The binder covered a patch of small ribosomal subunit protein uS8 from Fokinia where an exposed sheet, carrying both hydrophobic and charged side chains, lay beside a helix and a short loop. The binder was a 90-residue minibinder.

Target sequence: MSLNSIFCDSITRIRNACMVKRDFTILQYSKLLVNLLNLLKTEGYIEGFEIFEERKGVRFIKVTLKYYHSQSVIKKIGVVSRPGCKVYTGADRIPRYMDGLGTVILSTPKGLLPDREAREMKVGGEVLAVVL

Starting binder sequence: SQEEEDEKKKFVDLLELEDEDGNLIVNAVYKDEEGEYGAISIPMHELSEEARRRIRGLVARANRAYMQGDMDEKERLLRRIVKVYRRAQQ

Folding the sequences together gives this model.
Amino acid sequence: MSLNSIFCDSITRIRNACMVKRDFTILQYSKLLVNLLNLLKTEGYIEGFEIFEERKGVRFIKVTLKYYHSQSVIKKIGVVSRPGCKVYTGADRIPRYMDGLGTVILSTPKGLLPDREAREMKVGGEVLAVVL
Amino acid sequence: SQEEEDEKKKFVDLLELEDEDGNLIVNAVYKDEEGEYGAISIPMHELSEEARRRIRGLVARANRAYMQGDMDEKERLLRRIVKVYRRAQQ
Repeated sequence: MSLNSIFCDSITRIRNACMVKRDFTILQYSKLLVNLLNLLKTEGYIEGFEIFEERKGVRFIKVTLKYYHSQSVIKKIGVVSRPGCKVYTGADRIPRYMDGLGTVILSTPKGLLPDREAREMKVGGEVLAVVL
Repeated sequence: SQEEEDEKKKFVDLLELEDEDGNLIVNAVYKDEEGEYGAISIPMHELSEEARRRIRGLVARANRAYMQGDMDEKERLLRRIVKVYRRAQQ
């Protein structure tokens, strides 16, 4: 399974879990997803995550979702850059999501960054996802 | 027995993956009595066409139950998927 397919499927799984108000969701392991989840945790969108292993070399991630007054903290989450239609931006053209109320997630030479940090560091990159 | 051990598991999720050769692996994710998470991996290509058909149908129903918020039905369906698999192995 390709890395981009895993990323897109995982965003869908997170969105669906929030929609049905599950306490958690399970994702296939990938390094990109661990970086994404660290970003989401730091930005306050999820409670956390942990990795577990079914057998040698087969790993999964349990993501604990975050709620406030019985409503998901994540209001919207979506993929921007897709296989076959990648989206890039320069440091001077980093987009805002929902007039800055949301977060744009960028893959940059400095790592996976929210749009706020990418602007401060003056780096551009691939626009992977948006979250509100 | 494996069936007795499976009765002690709480099935919580379903994950459809592919192996290196592109074969479908259906993973029934569970929480054991000690609170640890694990998975039962079902290599669909190793099953008879009848077992594959039964599990595919149950997977579709489990995904529908999940989206309707019916987690009791989802767990029941996941448990049934595992039972079909265990019988196909015997």

In the starting model, the binder's first strand ran along the target, making backbone hydrogen bonds to target R13, R22 and I26, and binder D13 formed a salt bridge with target R13. The second and third strands faced target I26, F52, E54, F60 and K62, while two binder helices met target N16, V20 and R22. All structures and effects on binding here were computed, not measured, and may be mistaken. Every mutation was made in the binder, and each candidate was compared with the best design so far.

Y66->F left predicted affinity essentially unchanged. In the binder's second helix, the tyrosine had rested against target N16, V20 and R22. Phenylalanine kept N16 and V20 but lost R22, which suggested that the hydroxyl added little. The mutation was not kept.

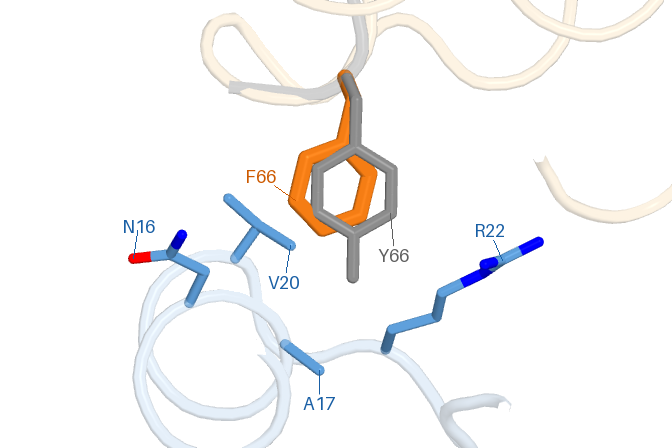
Y66->F is shown with target N16, A17, V20 and R22, with the old side chain gray, the new one orange and target residues blue. These views use one predicted model apiece and draw its polar contacts as dashes; the text counts only contacts that most of the models share.

The L14->I candidate was predicted to bind about as tightly as the starting design and was set aside. This first-strand position hydrogen bonded to target R13 through its backbone, which either side chain allowed. Nearby, binder L15 gained contact with target I26, while the hydrogen bonds from binder V12 to target R22 and binder D13 to target I26 disappeared.

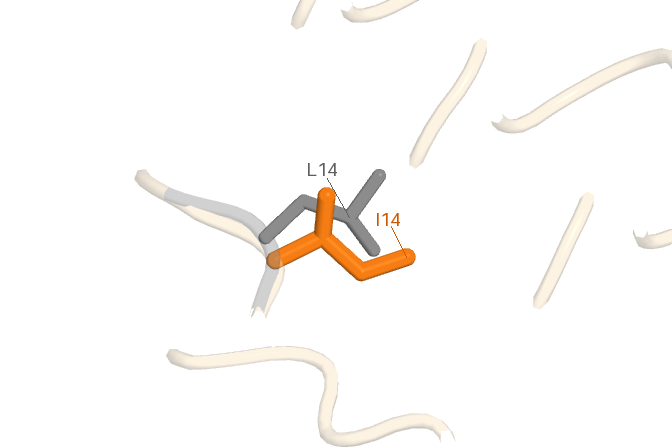
L14->I is shown with no target residue near enough to be drawn.

Y37->H gave a far poorer predicted binder. On the third strand, the tyrosine had lain against target F52 and K62 and hydrogen bonded to K62. With histidine, the binder could not be placed reliably. The smaller, more polar ring may have covered the phenylalanine and the lysine's carbon chain too poorly. Tyrosine stayed.

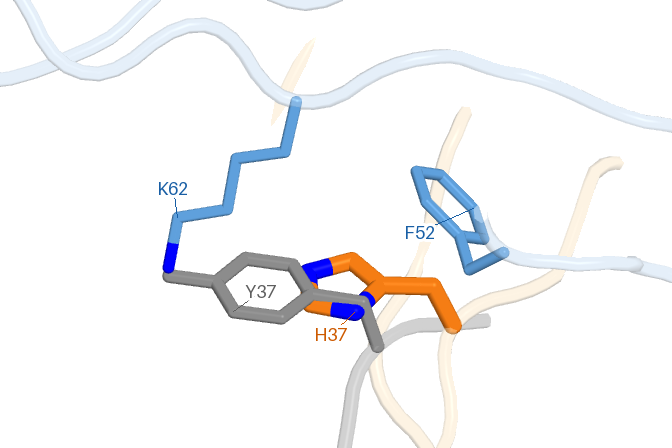
Y37->H is shown with target F52 and K62.

S48->P made no appreciable difference to predicted binding and was not adopted. Neither serine nor proline made a lasting contact with the target from this binder loop, so restricting the backbone there apparently mattered little.

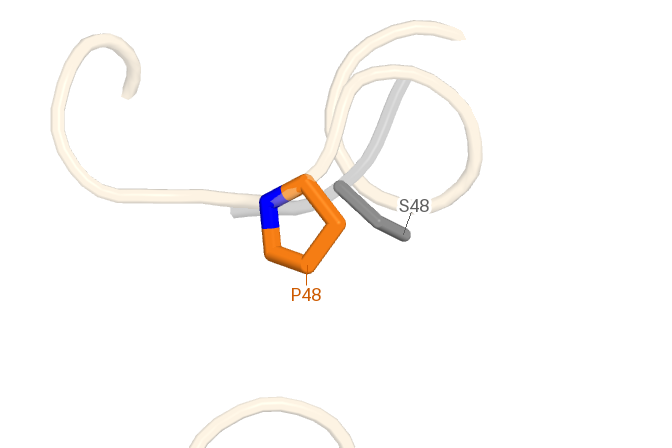
S48->P is shown with no target residue within drawing range.

Y37->S was predicted to destabilize the complex severely and was dropped. No dependable binding arrangement emerged to replace the tyrosine's contacts with target F52 and K62. Serine retained a hydroxyl, but on a side chain probably too short to reach the lysine or cover the phenylalanine.

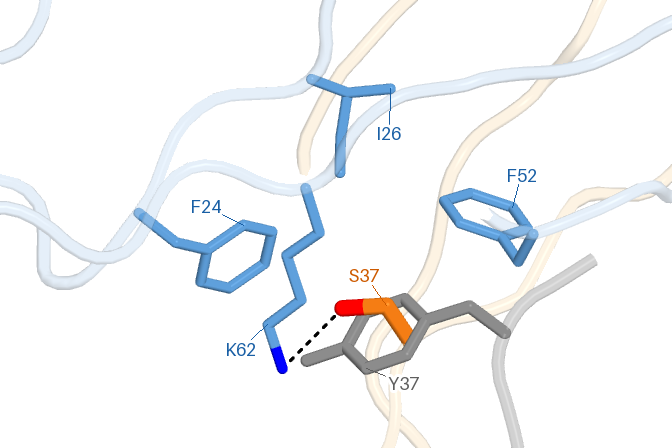
Y37->S is shown with target F24, I26, F52 and K62.

With G38->R, predicted affinity stayed about level. The third-strand glycine had only grazed target F52, and arginine did no more. Its long, flexible side chain seemed to find room without finding a partner, and glycine was retained.

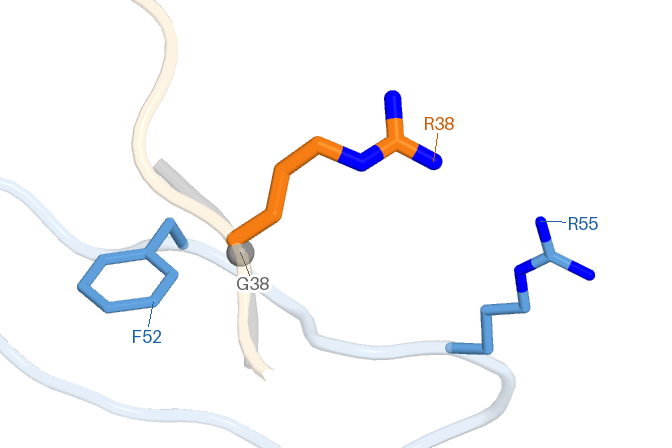
G38->R is shown with target F52 and R55.

The A39->L candidate was predicted to bind much more weakly and was discarded. The third-strand alanine had sat against target E54 and F60, whereas the leucine variant had no trustworthy placement. A methyl group may have been about all that fitted where the two sheets approached.

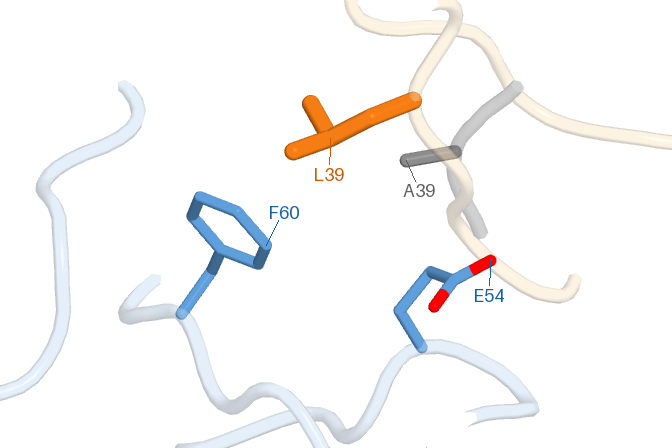
A39->L is shown with target E54 and F60.

Predicted affinity was far lower with G38->W, which was also discarded. Glycine's faint contact with target F52 gave way to an uncertain model of the complex. Since arginine had been tolerated, the loss of glycine was not a sufficient explanation. The broad, rigid indole may have been unable to bend out of the way.

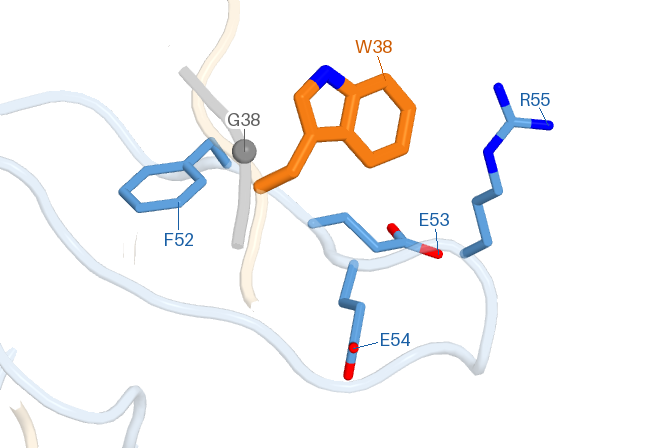
G38->W is shown with target F52, E53, E54 and R55.

M71->Q produced a poorer predicted binder. Methionine in the binder's third helix had leaned against target R22, and with glutamine the docking became uncertain. An arginine offers a nonpolar stem as well as a charged tip, and methionine plausibly suited that stem better than an amide did. Methionine remained.

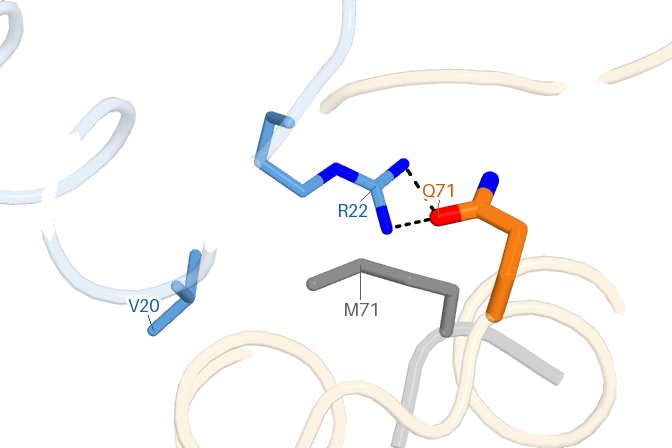
M71->Q is shown with target V20 and R22.

S41->Q was predicted to stabilize the complex, and this candidate became the best design so far. The third-strand serine had only skimmed target E54, while the longer glutamine hydrogen bonded to target R55. An amide's ability to accept a hydrogen bond from arginine offered a likely explanation. Binder L15 also shifted, gaining target I26 and L27 and losing Q28.

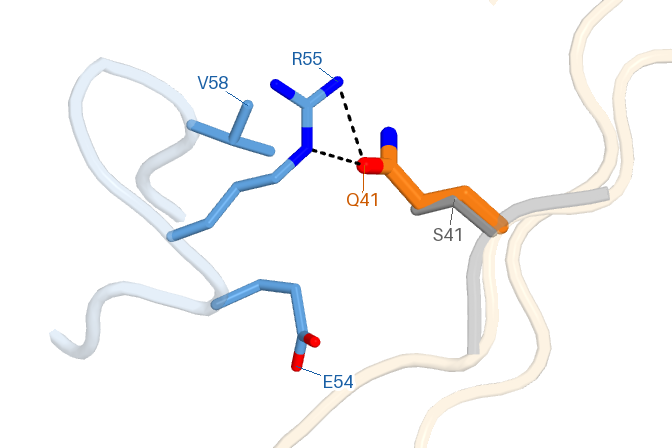
S41->Q is shown with target E54, R55 and V58.

Adding L17->T made predicted affinity much higher, and it was carried forward with Q41. Both leucine and threonine touched target Q28 from the first strand. Binder E18 gained contact with target M1, while binder L15 lost target I26 and L27. Threonine favors strands and may have suited the polar neighbor better, but the contacts did not clearly account for so large a gain.

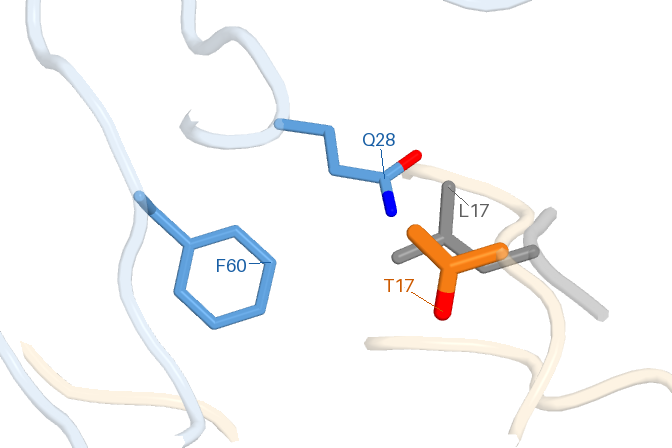
L17->T is shown with target Q28 and F60.

Y37->W was neither a better nor a poorer predicted binder than the design carrying Q41 and T17. Tryptophan kept target F52 and K62 and extended to F24 and I26, but lacked the hydrogen bond to K62. Binder M67 also picked up target V20. Wider hydrophobic coverage may have offset the lost bond, suggesting that a large aromatic face mattered more than the hydroxyl. Tyrosine was kept.

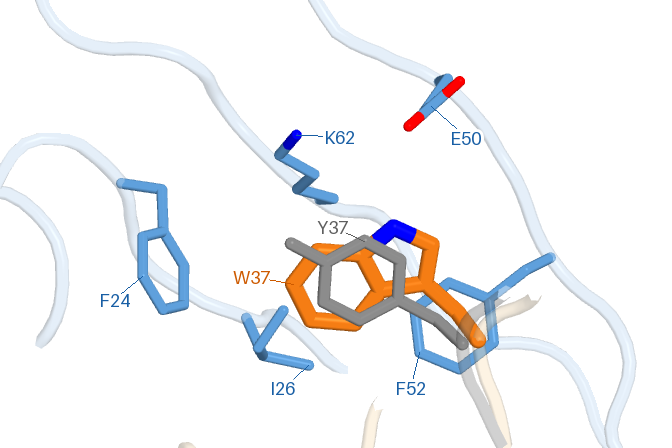
Y37->W is shown with target F24, I26, E50, F52 and K62.

Predicted binding scarcely moved with V29->A, which was not retained. The second-strand valine had touched target I26 and F52, and alanine reached only I26. Binder L15 meanwhile exchanged target R13 for L27. The contact with F52 seemed dispensable here, perhaps because binder Y37 also covered that ring.

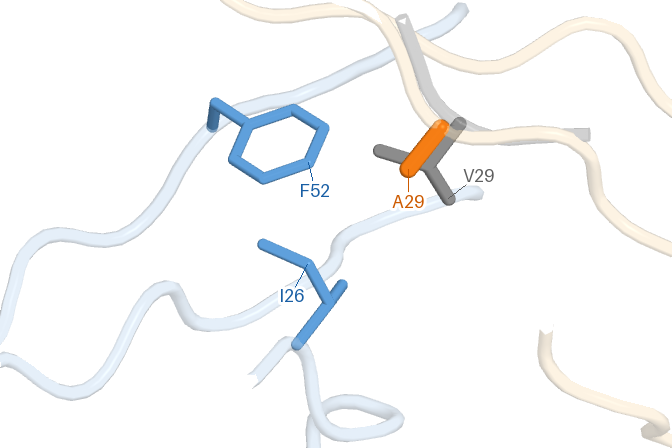
V29->A is shown with target I26 and F52.

Y37->K gave a candidate predicted to bind far more weakly, and it went no further. The tyrosine's contacts with target F52 and K62 were replaced by no reliable arrangement. Lysine had length but no ring, and would have brought a positive charge near target K62. Alongside histidine, serine and tryptophan, it pointed to a need for a large aromatic side chain.

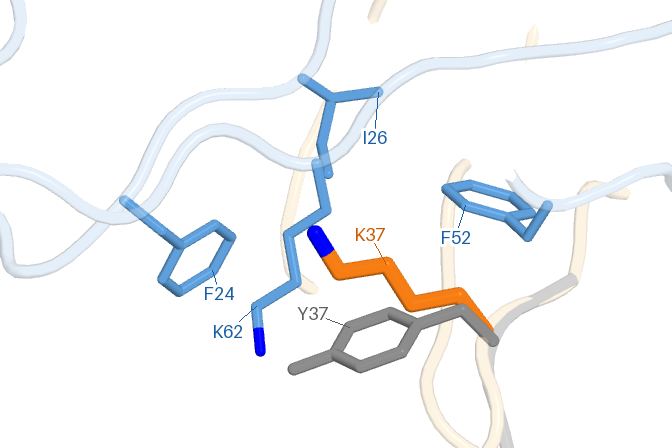
Y37->K is laid onto the earlier design's pose, with target F24, I26, F52 and K62.

The Y30->K candidate had much the same predicted affinity as the best design so far and was not taken forward. Both side chains merely brushed target E54 from the second strand, so the opposite charges yielded no salt bridge. Binder L15 gained target L27, with no evident benefit.

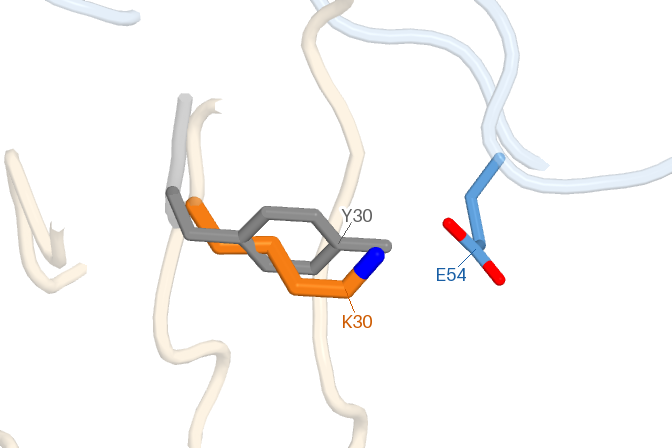
Y30->K is shown with target E54.

K74->Y was predicted to bind more tightly, and joined Q41 and T17 in the best design so far. The third-helix lysine had placed a positive charge close to target R22, whereas the neutral tyrosine made only glancing contact with it. Relief of repulsion was therefore the likelier explanation. Binder L15 again gained target L27, but that had also happened in candidates that did not improve.

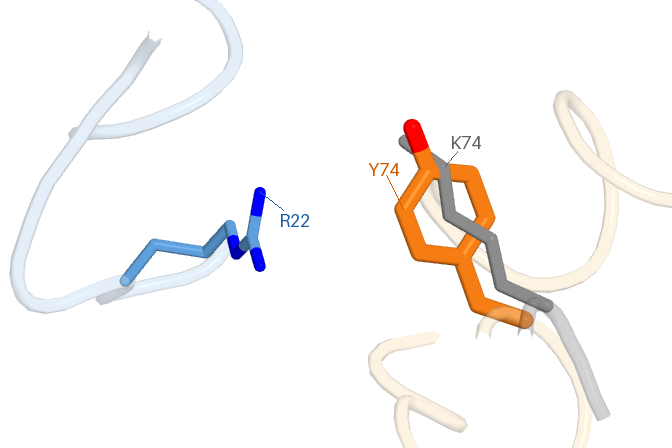
K74->Y is shown with target R22.

N27->Y was predicted to destabilize the complex greatly and was rejected. The second-strand asparagine had touched target F60. Tyrosine touched both V58 and F60, and binder A39 gained contact with target E54. These added contacts did not explain the loss, although the bulky ring may have strained the fit around F60.

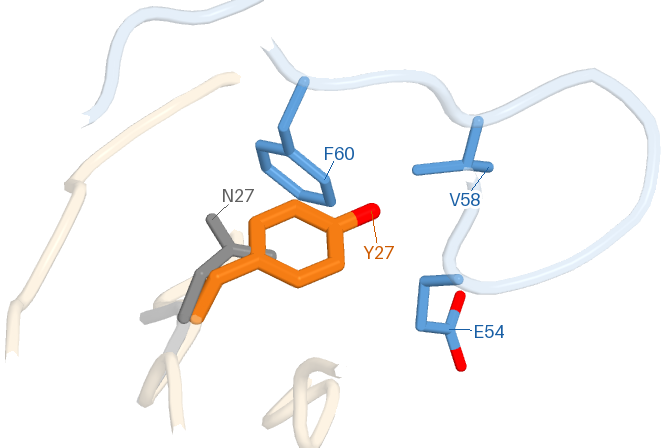
N27->Y is shown with target E54, V58 and F60.

The best design overall combined S41->Q, L17->T and K74->Y. It was a far better predicted binder than the starting design, and its interface was modelled with confidence.

Final binder sequence: SQEEEDEKKKFVDLLETEDEDGNLIVNAVYKDEEGEYGAIQIPMHELSEEARRRIRGLVARANRAYMQGDMDEYERLLRRIVKVYRRAQQ

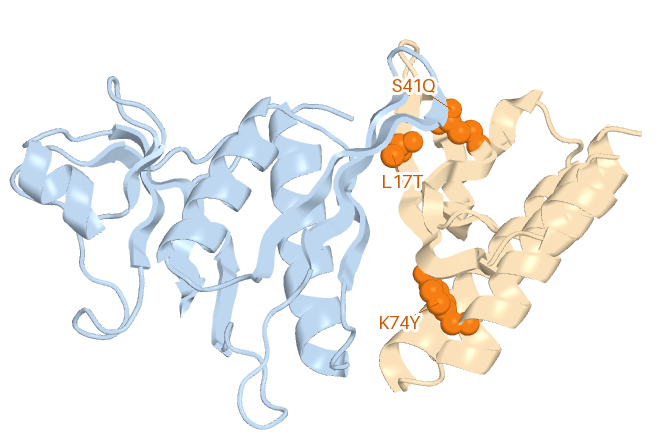
The whole final complex is shown with the target pale blue, the binder pale orange and the side chains that differ from the start as orange spheres.

The predictions favored a binder that held this target through strand hydrogen bonds and closely fitted side chains. In the final model, binder V12 and L14 made backbone hydrogen bonds to target R22 and R13, binder D13 formed salt bridges with both arginines, and binder L15 lay against target R13, L27, Q28 and F60. Binder E18 reached the backbone of target M1. Of these binder positions, only 14 was varied, so the side-chain preferences of the rest remained untested.

Across the target's sheet, the predictions favored a large aromatic, tyrosine or tryptophan, at binder position 37 against target F52 and K62. Near target F60 they preferred compact residues, alanine at binder position 39 and asparagine at 27. They also favored threonine at binder position 17 beside target Q28, and glutamine at 41 to reach target R55. Around target R22, they preferred methionine at binder position 71 and neutral tyrosine at 74, while either tyrosine or phenylalanine served at 66.

The binder choices to avoid were histidine, serine or lysine at 37, added bulk at 27 or 39, tryptophan at 38, glutamine at 71 and a positive charge at 74. The substitutions tried at 14, 29, 30 and 48 made little difference, and extra contacts alone did not ensure higher predicted affinity.